Designing a minibinder against an FrmR family regulator

The target was a DNA-binding transcriptional regulator of the FrmR family, from Chloroflexota.

Target sequence: MIDLPPDAEQRLIRRLRRIQGQARGIERMIQEGRDCREVLEQLAALQAAARQAFLFASRSYLQACAQEDPAHAVPALRDLLEALKRLPS

Starting minibinder sequence: SEIEELEKKLKEEKKEYAKEKKELKKIEKEIEKAVDKVDKDGSAENVKELYELLMKMIDQLIKVNKAHNKITKILFALMGAGGGDYFELYFDFD

Predicted structure:
């Protein structure tokens, strides 16, 4: 099992907290009847934030793999490669 | 005008996005070769090469994502300034 370093965990949690705040803000905008294009712009920003969190986590896990056992990490490297290939551009 | 400046900036950011995507494809081809090496010989050296290429791919994906986000912001600014149907490019970037 590959664990993130504590500082990477805290950084990822902070990104998730920002995403939670963004999602709650979008909920308020919908409840207030804000224009549909404004809501879509904030949803696009939320999508971007989630993608950034995914890439941060991917990079952090990959770094942890190298520190523990690179040769033993091959299945994780292949799984990560497939996940990265499936990411919409 | 504001619209003309935004359209000029959009054209510039689309060029940067295309450049970063081209670099990503080059890295993907290198990874294909590195995976073949690991499949034939799981030596630590070959695994390290794959690891370093995956790091390079993630770093390049970050650059692609940043360029994409800039384009998205310009498209929303164009919608606010002049209307029109600019969302199509954002949702069709897959």
């Amino acid at each position: 099992m590959i664990d993130l370093p504590p500082d990477a965990e805290q950084r990822l949690i902070r990104r998730l907290r920002r995403i939670q705040g963004q999602a709650r803000g979008i909920e308020r905008m919908i409840q207030e009847g804000r224009d549909c294009r404004e809501v879509l712009e904030q949803l696009a920003a939320l999508q971007a934030a989630a993608r950034q969190a995914f890439l941060f986590a991917s990079r952090s896990y990959l770094q942890a793999c190298a520190q523990e056992d690179p040769a033993h990490a091959v299945p994780a490297l292949r799984d990560l490669l497939e996940a990265l290939k499936r990411l919409p551009s | 005008s504001e619209i003309e400046e935004l359209e000029k900036k959009l054209k510039e950011e689309k060029k940067e996005y295309a450049k970063e995507k081209k670099e990503l494809k080059k890295i993907e081809k290198e990874i294909e070769k590195a995976v073949d090496k690991v499949d034939k010989d799981g030596s630590a050296e070959n695994v390290k090469e794959l690891y370093e290429l995956l790091m390079k791919m993630i770093d390049q994906l970050i650059k692609v994502n940043k360029a994409h986000n800039k384009i998205t912001k310009i498209l929303f600014a164009l919608m606010g300034a002049g209307g029109g149907d600019y969302f199509e490019l954002y949702f069709d970037f897959d």

Every structure and every effect on binding described here came from computation rather than experiment.

The first mutant changed leucine 50 to valine and histidine 68 to asparagine, both in the binder's second helix, and was predicted to weaken binding. Val50 still rested against the target's Leu77, while Asn68 gave up a faint contact with its Ser89. Farther away, the binder's Phe76 left the target's Ala44. The shorter valine may have filled its space less well, but the swaps could not be judged separately.

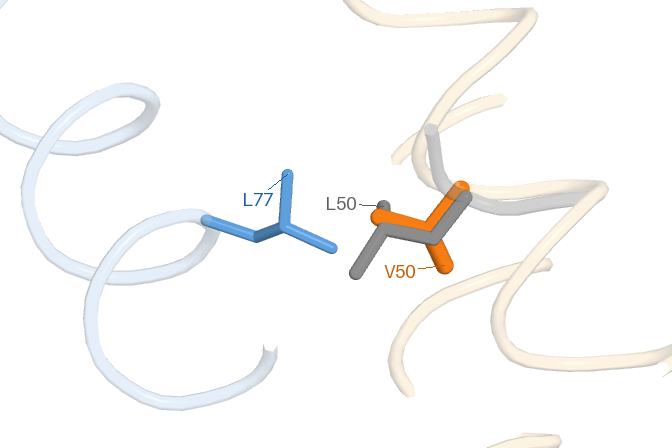
Leucine 50 to valine beside the target's Leu77, with the old side chain in gray, the new one in orange and target residues in blue. In every panel, a dashed line is a polar contact in that particular model; the description keeps to bonds found in a majority of the models.

Swapping tyrosine 51 to aspartate in the second helix and phenylalanine 93 to tyrosine in the third gave a predicted loss. Tyr51 had lain against the target's Leu62 and Ala66, which the aspartate only grazed. Position 93 made no lasting contact either way, so the likelier cause was trading a broad ring for a small charge on a nonpolar surface.

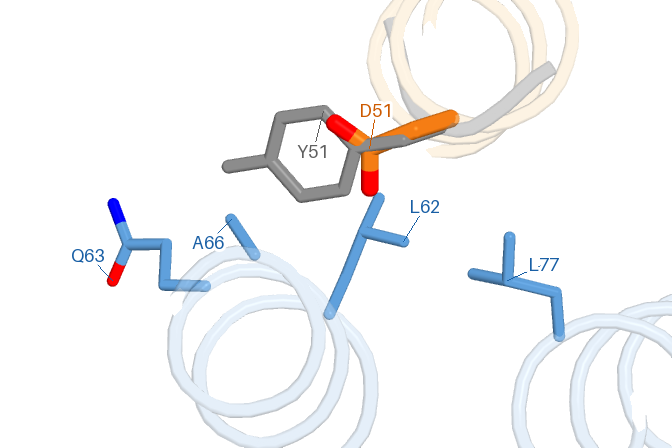
Tyrosine 51 to aspartate, with the target's Leu62, Gln63, Ala66 and Leu77.

Asparagine 69 to aspartate in the second helix, with aspartate 94 to glutamine at the binder's tail, was predicted to be beneficial. Position 69 had brushed the target's Ala48 and Gln52 and now brushed only Ala48. Position 94 lost a slight touch on the target's Ser89, and the binder's Tyr90 eased off its Ala44. These contacts did not explain the gain. Both swaps were kept, and this mutant became the current lead.

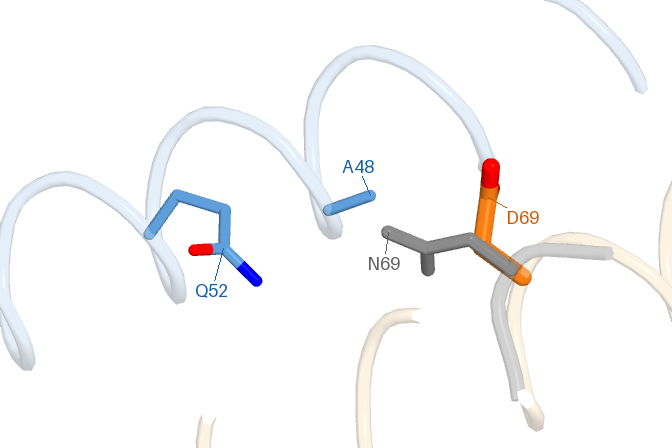
Asparagine 69 to aspartate, with the target's Ala48 and Gln52.

Changing leucine 54 to asparagine and leucine 61 to proline, both in the second helix, was predicted to destabilize the complex severely. Position 54 kept the target's Leu62 and Leu77 but lost Leu81, while position 61 kept Leu55 but lost Leu84. A polar amide is poorly suited to a bed of leucines, and proline disrupts a helix's backbone hydrogen bonds, so either could have done harm.

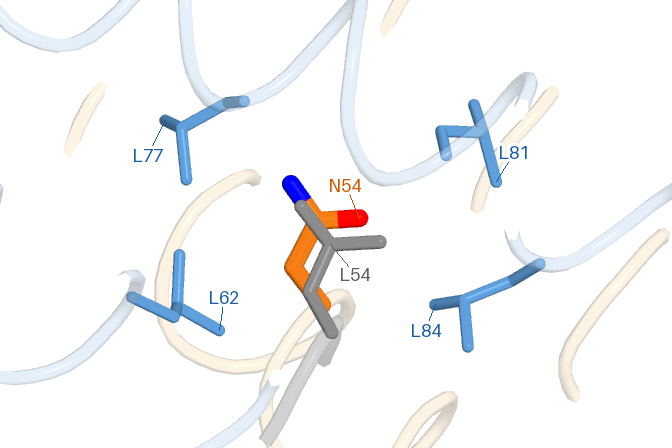
Leucine 54 to asparagine among the target's Leu62, Leu77, Leu81 and Leu84.

Valine 38 to isoleucine in the first helix, with alanine 81 to leucine in the second, was predicted to be neutral. Isoleucine met the target's Val74 just as valine had, and position 81 stayed clear of the target. The extra bulk found no new partner, and the current lead stood.

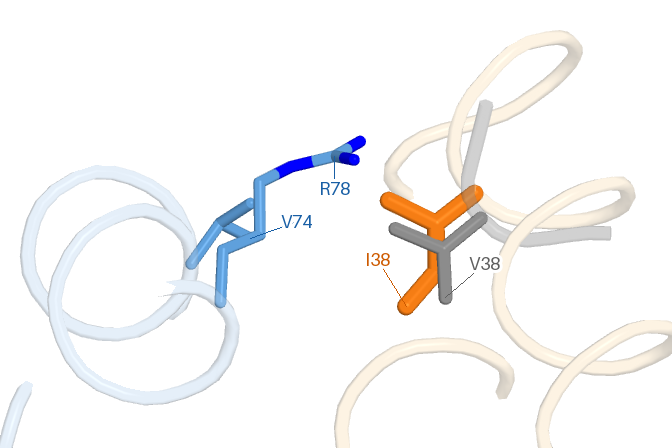
Valine 38 to isoleucine, with the target's Val74 and Arg78.

A mutant carrying leucine 54 to phenylalanine and, in the third helix, phenylalanine 87 to aspartate was expected to be a weaker binder. Phe54 kept the leucine's partners and added the target's Leu80 and Leu84, and new contacts appeared elsewhere, including a salt bridge from the binder's Glu32 to the target's Lys85. Asp87, however, abandoned the target's Leu40 and only skimmed Arg37. Losing that nonpolar contact may have outweighed the additions, or the larger ring at 54 may have been crowded.

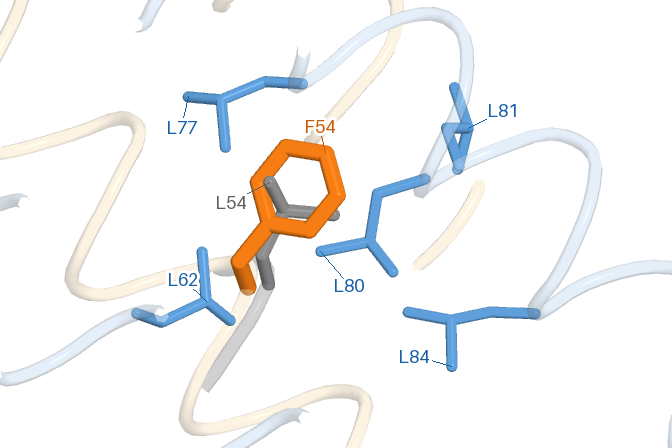
Leucine 54 to phenylalanine, with the target's Leu62, Leu77, Leu80, Leu81 and Leu84.

Next came isoleucine 58 to histidine and leucine 61 to phenylalanine, a turn apart on the second helix, for a large predicted loss. Ile58 had nestled against the target's Ser58, Arg59, Leu62 and Leu84. Histidine formed hydrogen bonds to Ser58 and the backbone of Leu55 and Arg59, but let go of Leu62 and Leu84. Phe61 kept the target's Leu84 and traded Leu55 for Leu87. The hydrogen bonds apparently could not compensate for the disturbed nonpolar packing.

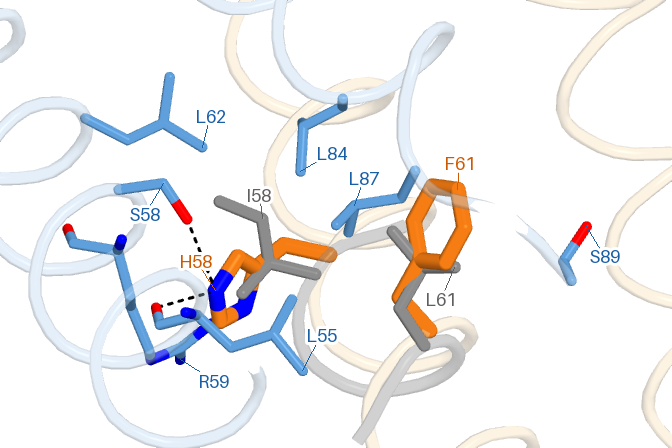
Isoleucine 58 to histidine and leucine 61 to phenylalanine, with the target's Leu55, Ser58, Arg59, Leu62, Leu84 and Leu87.

Lysine 21 to proline in the first helix, together with leucine 54 to arginine, was predicted to weaken binding sharply. Proline removed a hydrogen bond to the target's Ser89, and arginine held on to the target's Leu81 but not Leu62 or Leu77. The binder's Ile31, Val38 and Val47 lost contacts too. A charge among leucines and a proline within a helix could each have shifted the fit.

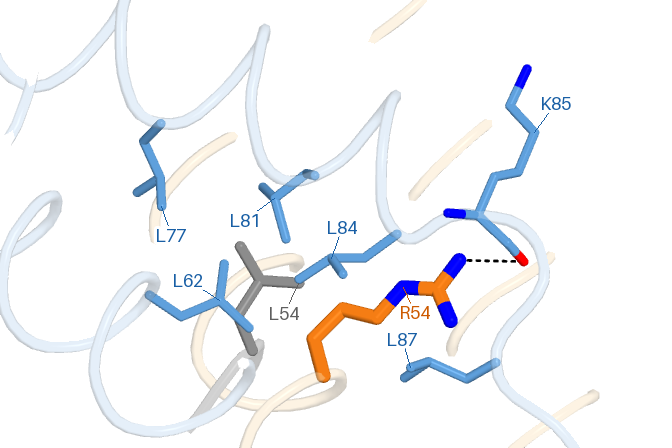
Leucine 54 to arginine, with the target's Leu62, Leu77, Leu81 and Leu84.

Leucine 61 to phenylalanine, paired this time with phenylalanine 76 to tyrosine farther along the second helix, was predicted to be deleterious. Phe61 retained the target's Leu55 and Leu84 and reached Leu87, although the binder's Ile58 slipped off the target's Leu62. Phe76 had covered the target's Leu40, Glu41 and Ala44, whereas tyrosine met only Glu41. Its hydroxyl may have been unwelcome on that partly nonpolar patch.

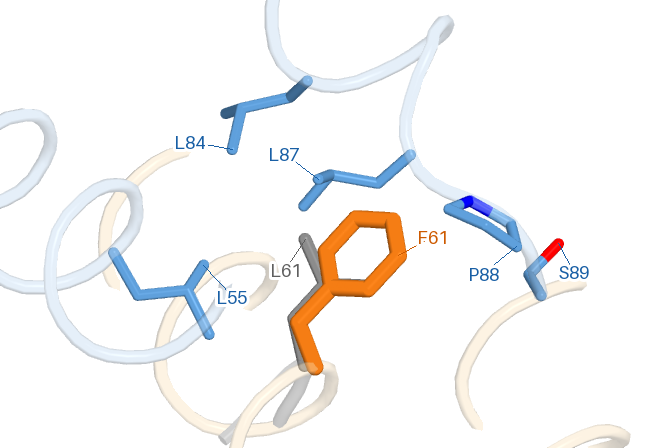
Leucine 61 to phenylalanine, with the target's Leu55, Leu84, Leu87, Pro88 and Ser89.

With asparagine 65 to histidine in the second helix and tyrosine 90 to leucine in the third, predicted binding was essentially unchanged. Asn65 had only skimmed the target's Arg51 and Leu55. Histidine settled against Arg51, Leu87 and Ser89, with hydrogen bonds to Arg51 and the backbone of Pro88, while Leu90 dropped a marginal contact with the target's Ala44. The contacts did not reveal why the added interactions brought no net gain, and neither swap was kept.

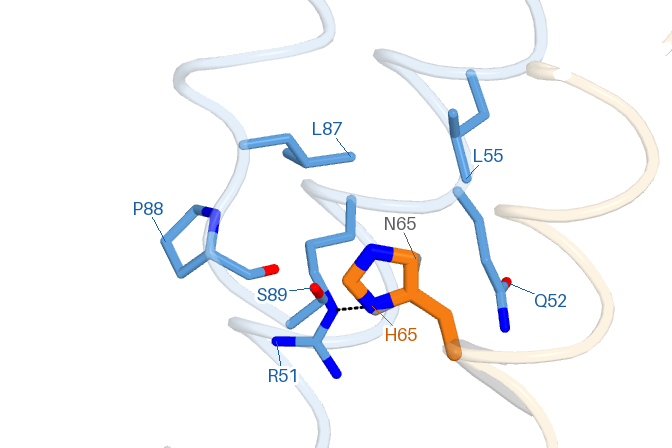
Asparagine 65 to histidine, with the target's Arg51, Leu55, Leu87, Pro88 and Ser89.

In the first helix, tyrosine 17 to leucine and lysine 21 to glutamine were together predicted to be neutral. Leu17 lost the tyrosine's fleeting contact with the target's Ser89, and Gln21 merely brushed that residue where lysine had made a hydrogen bond. This exposed bond seemed to matter little, suggesting that the earlier large loss owed more to the proline or arginine than to the missing lysine.

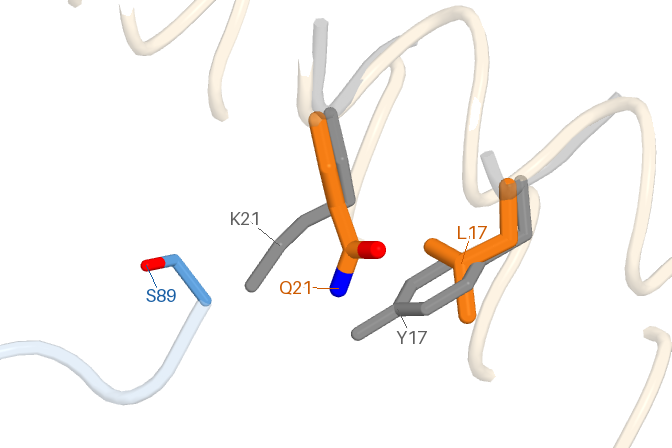
Tyrosine 17 to leucine and lysine 21 to glutamine near the target's Ser89.

Valine 38 to arginine and leucine 50 to glutamate were predicted to destabilize the complex. Arg38 left the target's Val74 and only grazed Pro75, while Glu50 moved from the target's Leu77 to Val74. The salt bridge between the binder's Asp39 and the target's Arg78 disappeared, although the binder's Glu28 formed one with the target's Lys85. Placing charges on this nonpolar stretch probably unsettled its packing.

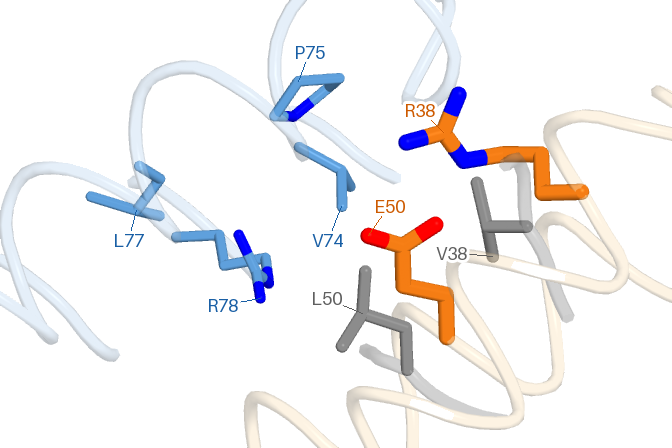
Valine 38 to arginine and leucine 50 to glutamate, with the target's Val74, Pro75, Leu77 and Arg78.

The mutant with tyrosine 51 to leucine and isoleucine 58 to tryptophan was expected to be a much weaker binder. Both positions lost the target's Leu62. Leu51 shifted toward its Pro70 and Val74, and Trp58 spread onto its Leu55, Leu80 and Leu81. Meanwhile the binder's Val38, Leu50 and Leu54 each lost a partner, as though the bulky tryptophan had wedged the helices apart.

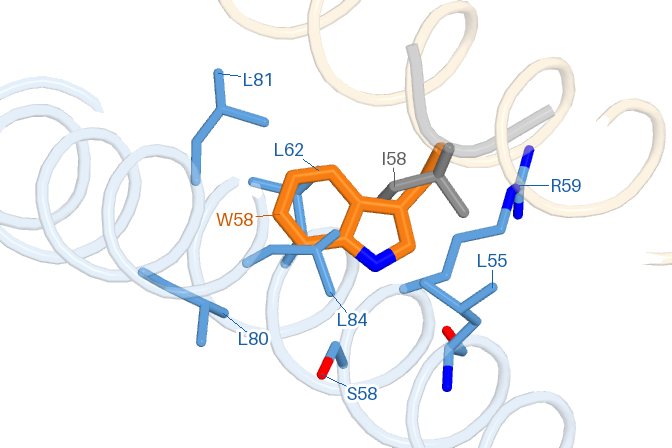
Isoleucine 58 to tryptophan, with the target's Leu55, Ser58, Arg59, Leu62, Leu80, Leu81 and Leu84.

Asparagine 65 to phenylalanine and histidine 68 to lysine, both in the second helix, were predicted to strengthen binding. Where asparagine had hardly reached the target, Phe65 lay against its Arg51 and the Leu87, Pro88 and Ser89 of its tail. Lys68 made a hydrogen bond to the backbone of Pro88, where histidine had held no lasting contact. The binder's Lys21 also bonded to the backbone of Ser89, while its Ile58 lost the target's Leu62. The ring and the lysine plausibly helped pin down the tail, and both were carried forward in the new current lead.

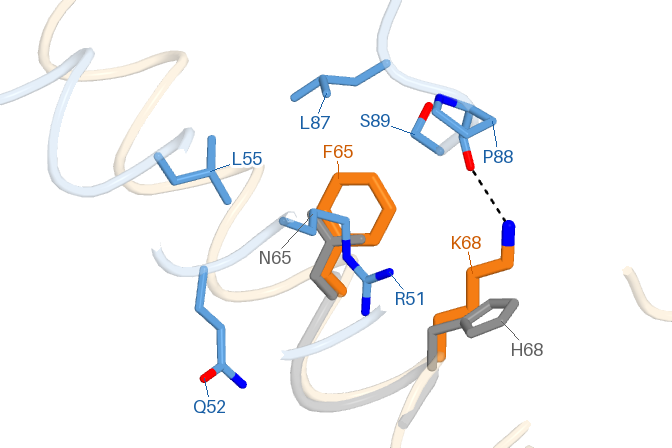
Asparagine 65 to phenylalanine and histidine 68 to lysine, with the target's Arg51, Leu87, Pro88 and Ser89.

Isoleucine 58 to glutamate with aspartate 69 to leucine gave a large predicted loss. In the current lead, Ile58 sat against the target's Ser58, Arg59 and Leu84, and Asp69 formed a salt bridge with its Arg51. The mutant could not be placed reliably on the target, so its contacts were unknown. Burying a charge and removing that salt bridge were both plausible causes.

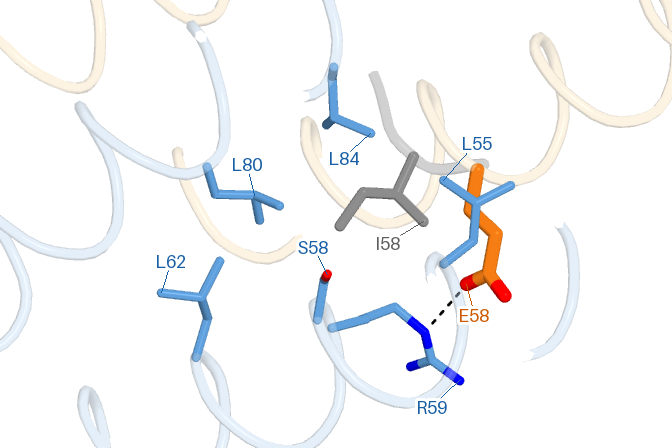
Isoleucine 58 to glutamate, with the target's Leu55, Ser58, Arg59, Leu62 and Leu84.

Lysine 9 to glutamate in the first helix and methionine 57 to tyrosine in the second left predicted binding about where it was. Position 9 was away from the target with either charge. Met57 had touched the target's Leu81 and Leu84, and tyrosine kept only Leu84, so this position seemed to tolerate a ring without profiting from it.

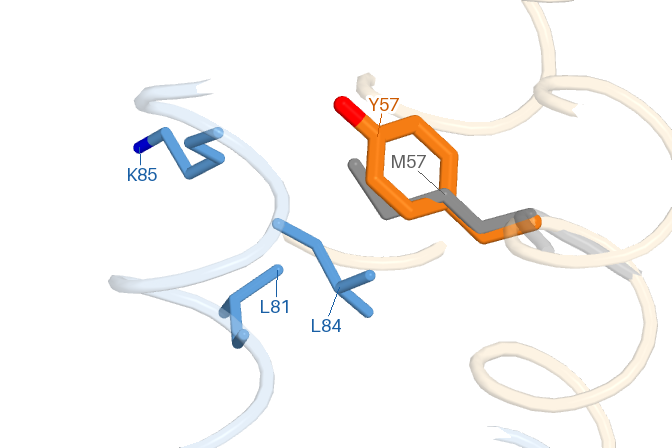
Methionine 57 to tyrosine, with the target's Leu81, Leu84 and Lys85.

Glycine 42 to serine, in the loop between the first two helices, combined with leucine 61 to phenylalanine, was predicted to be neutral. Position 42 never engaged the target, and Phe61 again added the target's Leu87 to Leu55 and Leu84. This pointed toward His58 and Tyr76 as the main liabilities in the earlier Phe61 mutants, although the current lead had changed since then.

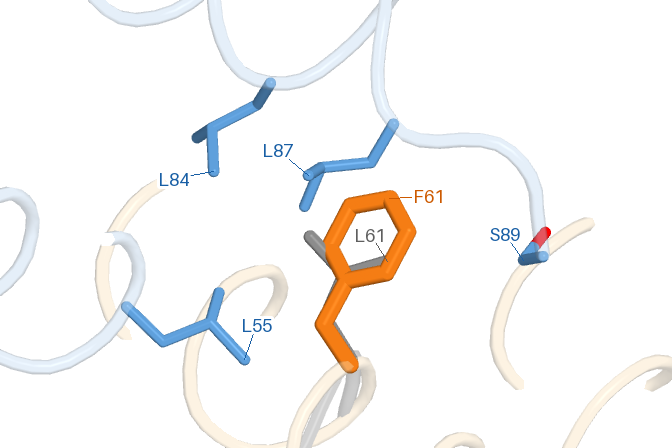
Leucine 61 to phenylalanine, with the target's Leu55, Leu84, Leu87 and Ser89.

Aspartate 59 to glutamate and lysine 68 to methionine, both in the second helix, brought no clear predicted gain or loss. Glu59 preserved the salt bridge with the target's Arg59, and Met68 exchanged the hydrogen bond to the target's Pro88 for packing against Ser89. The lysine's bond therefore looked replaceable, hinting that Phe65 contributed more to the earlier gain. The current lead stayed in place.

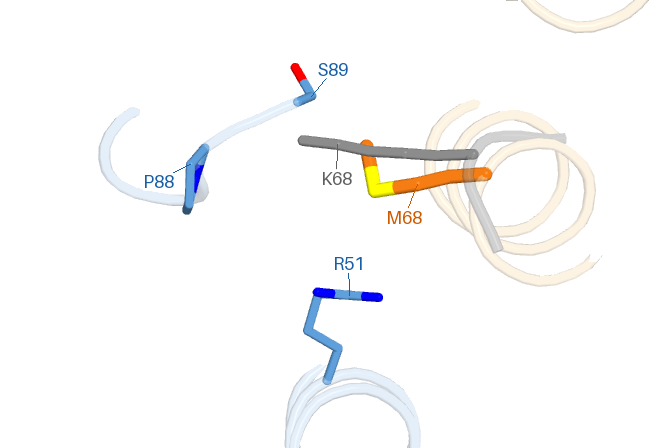
Lysine 68 to methionine, with the target's Arg51, Pro88 and Ser89.

The best design overall carried asparagine 65 to phenylalanine, histidine 68 to lysine, asparagine 69 to aspartate and aspartate 94 to glutamine. It had a confidently modelled interface and was expected to be a stronger binder than the starting design.

Final sequence: SEIEELEKKLKEEKKEYAKEKKELKKIEKEIEKAVDKVDKDGSAENVKELYELLMKMIDQLIKVFKAKDKITKILFALMGAGGGDYFELYFDFQ

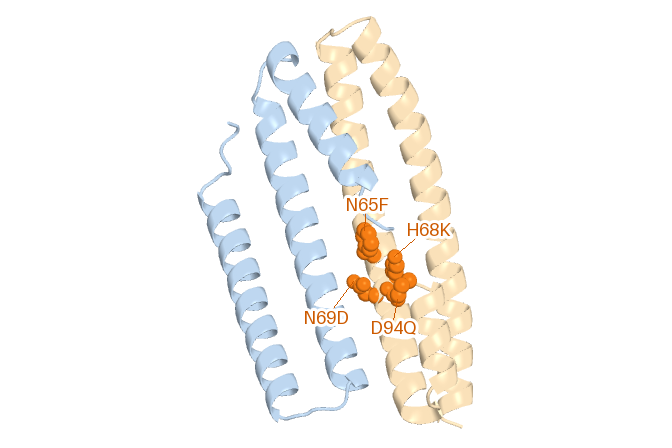
The final complex, with the target in pale blue, the binder in pale orange and the side chains that differ from the start as orange spheres.

For this target, the predictions favored a nonpolar stripe along the binder's second helix, facing the target's Leu55, Leu62, Leu77, Leu81 and Leu84. That meant leucine at 50 and 54, tyrosine at 51, isoleucine at 58, and leucine or phenylalanine at 61. Position 58 looked especially demanding, since every mutant that changed it had a large predicted loss, though always alongside another swap. Around the stripe, the favored designs had valine or isoleucine at 38 against the target's Val74, and phenylalanines at 76 and 87 against its Leu40.

At the edges, the predictions favored phenylalanine at 65 against the target's tail, lysine or methionine at 68, and acidic residues at 39, 59 and 69 facing the target's Arg78, Arg59 and Arg51, respectively. They argued against charged or polar side chains in the nonpolar stripe, excess bulk at 58 and prolines within the helices, and they gave little reward for extra contacts that came at the expense of the central packing.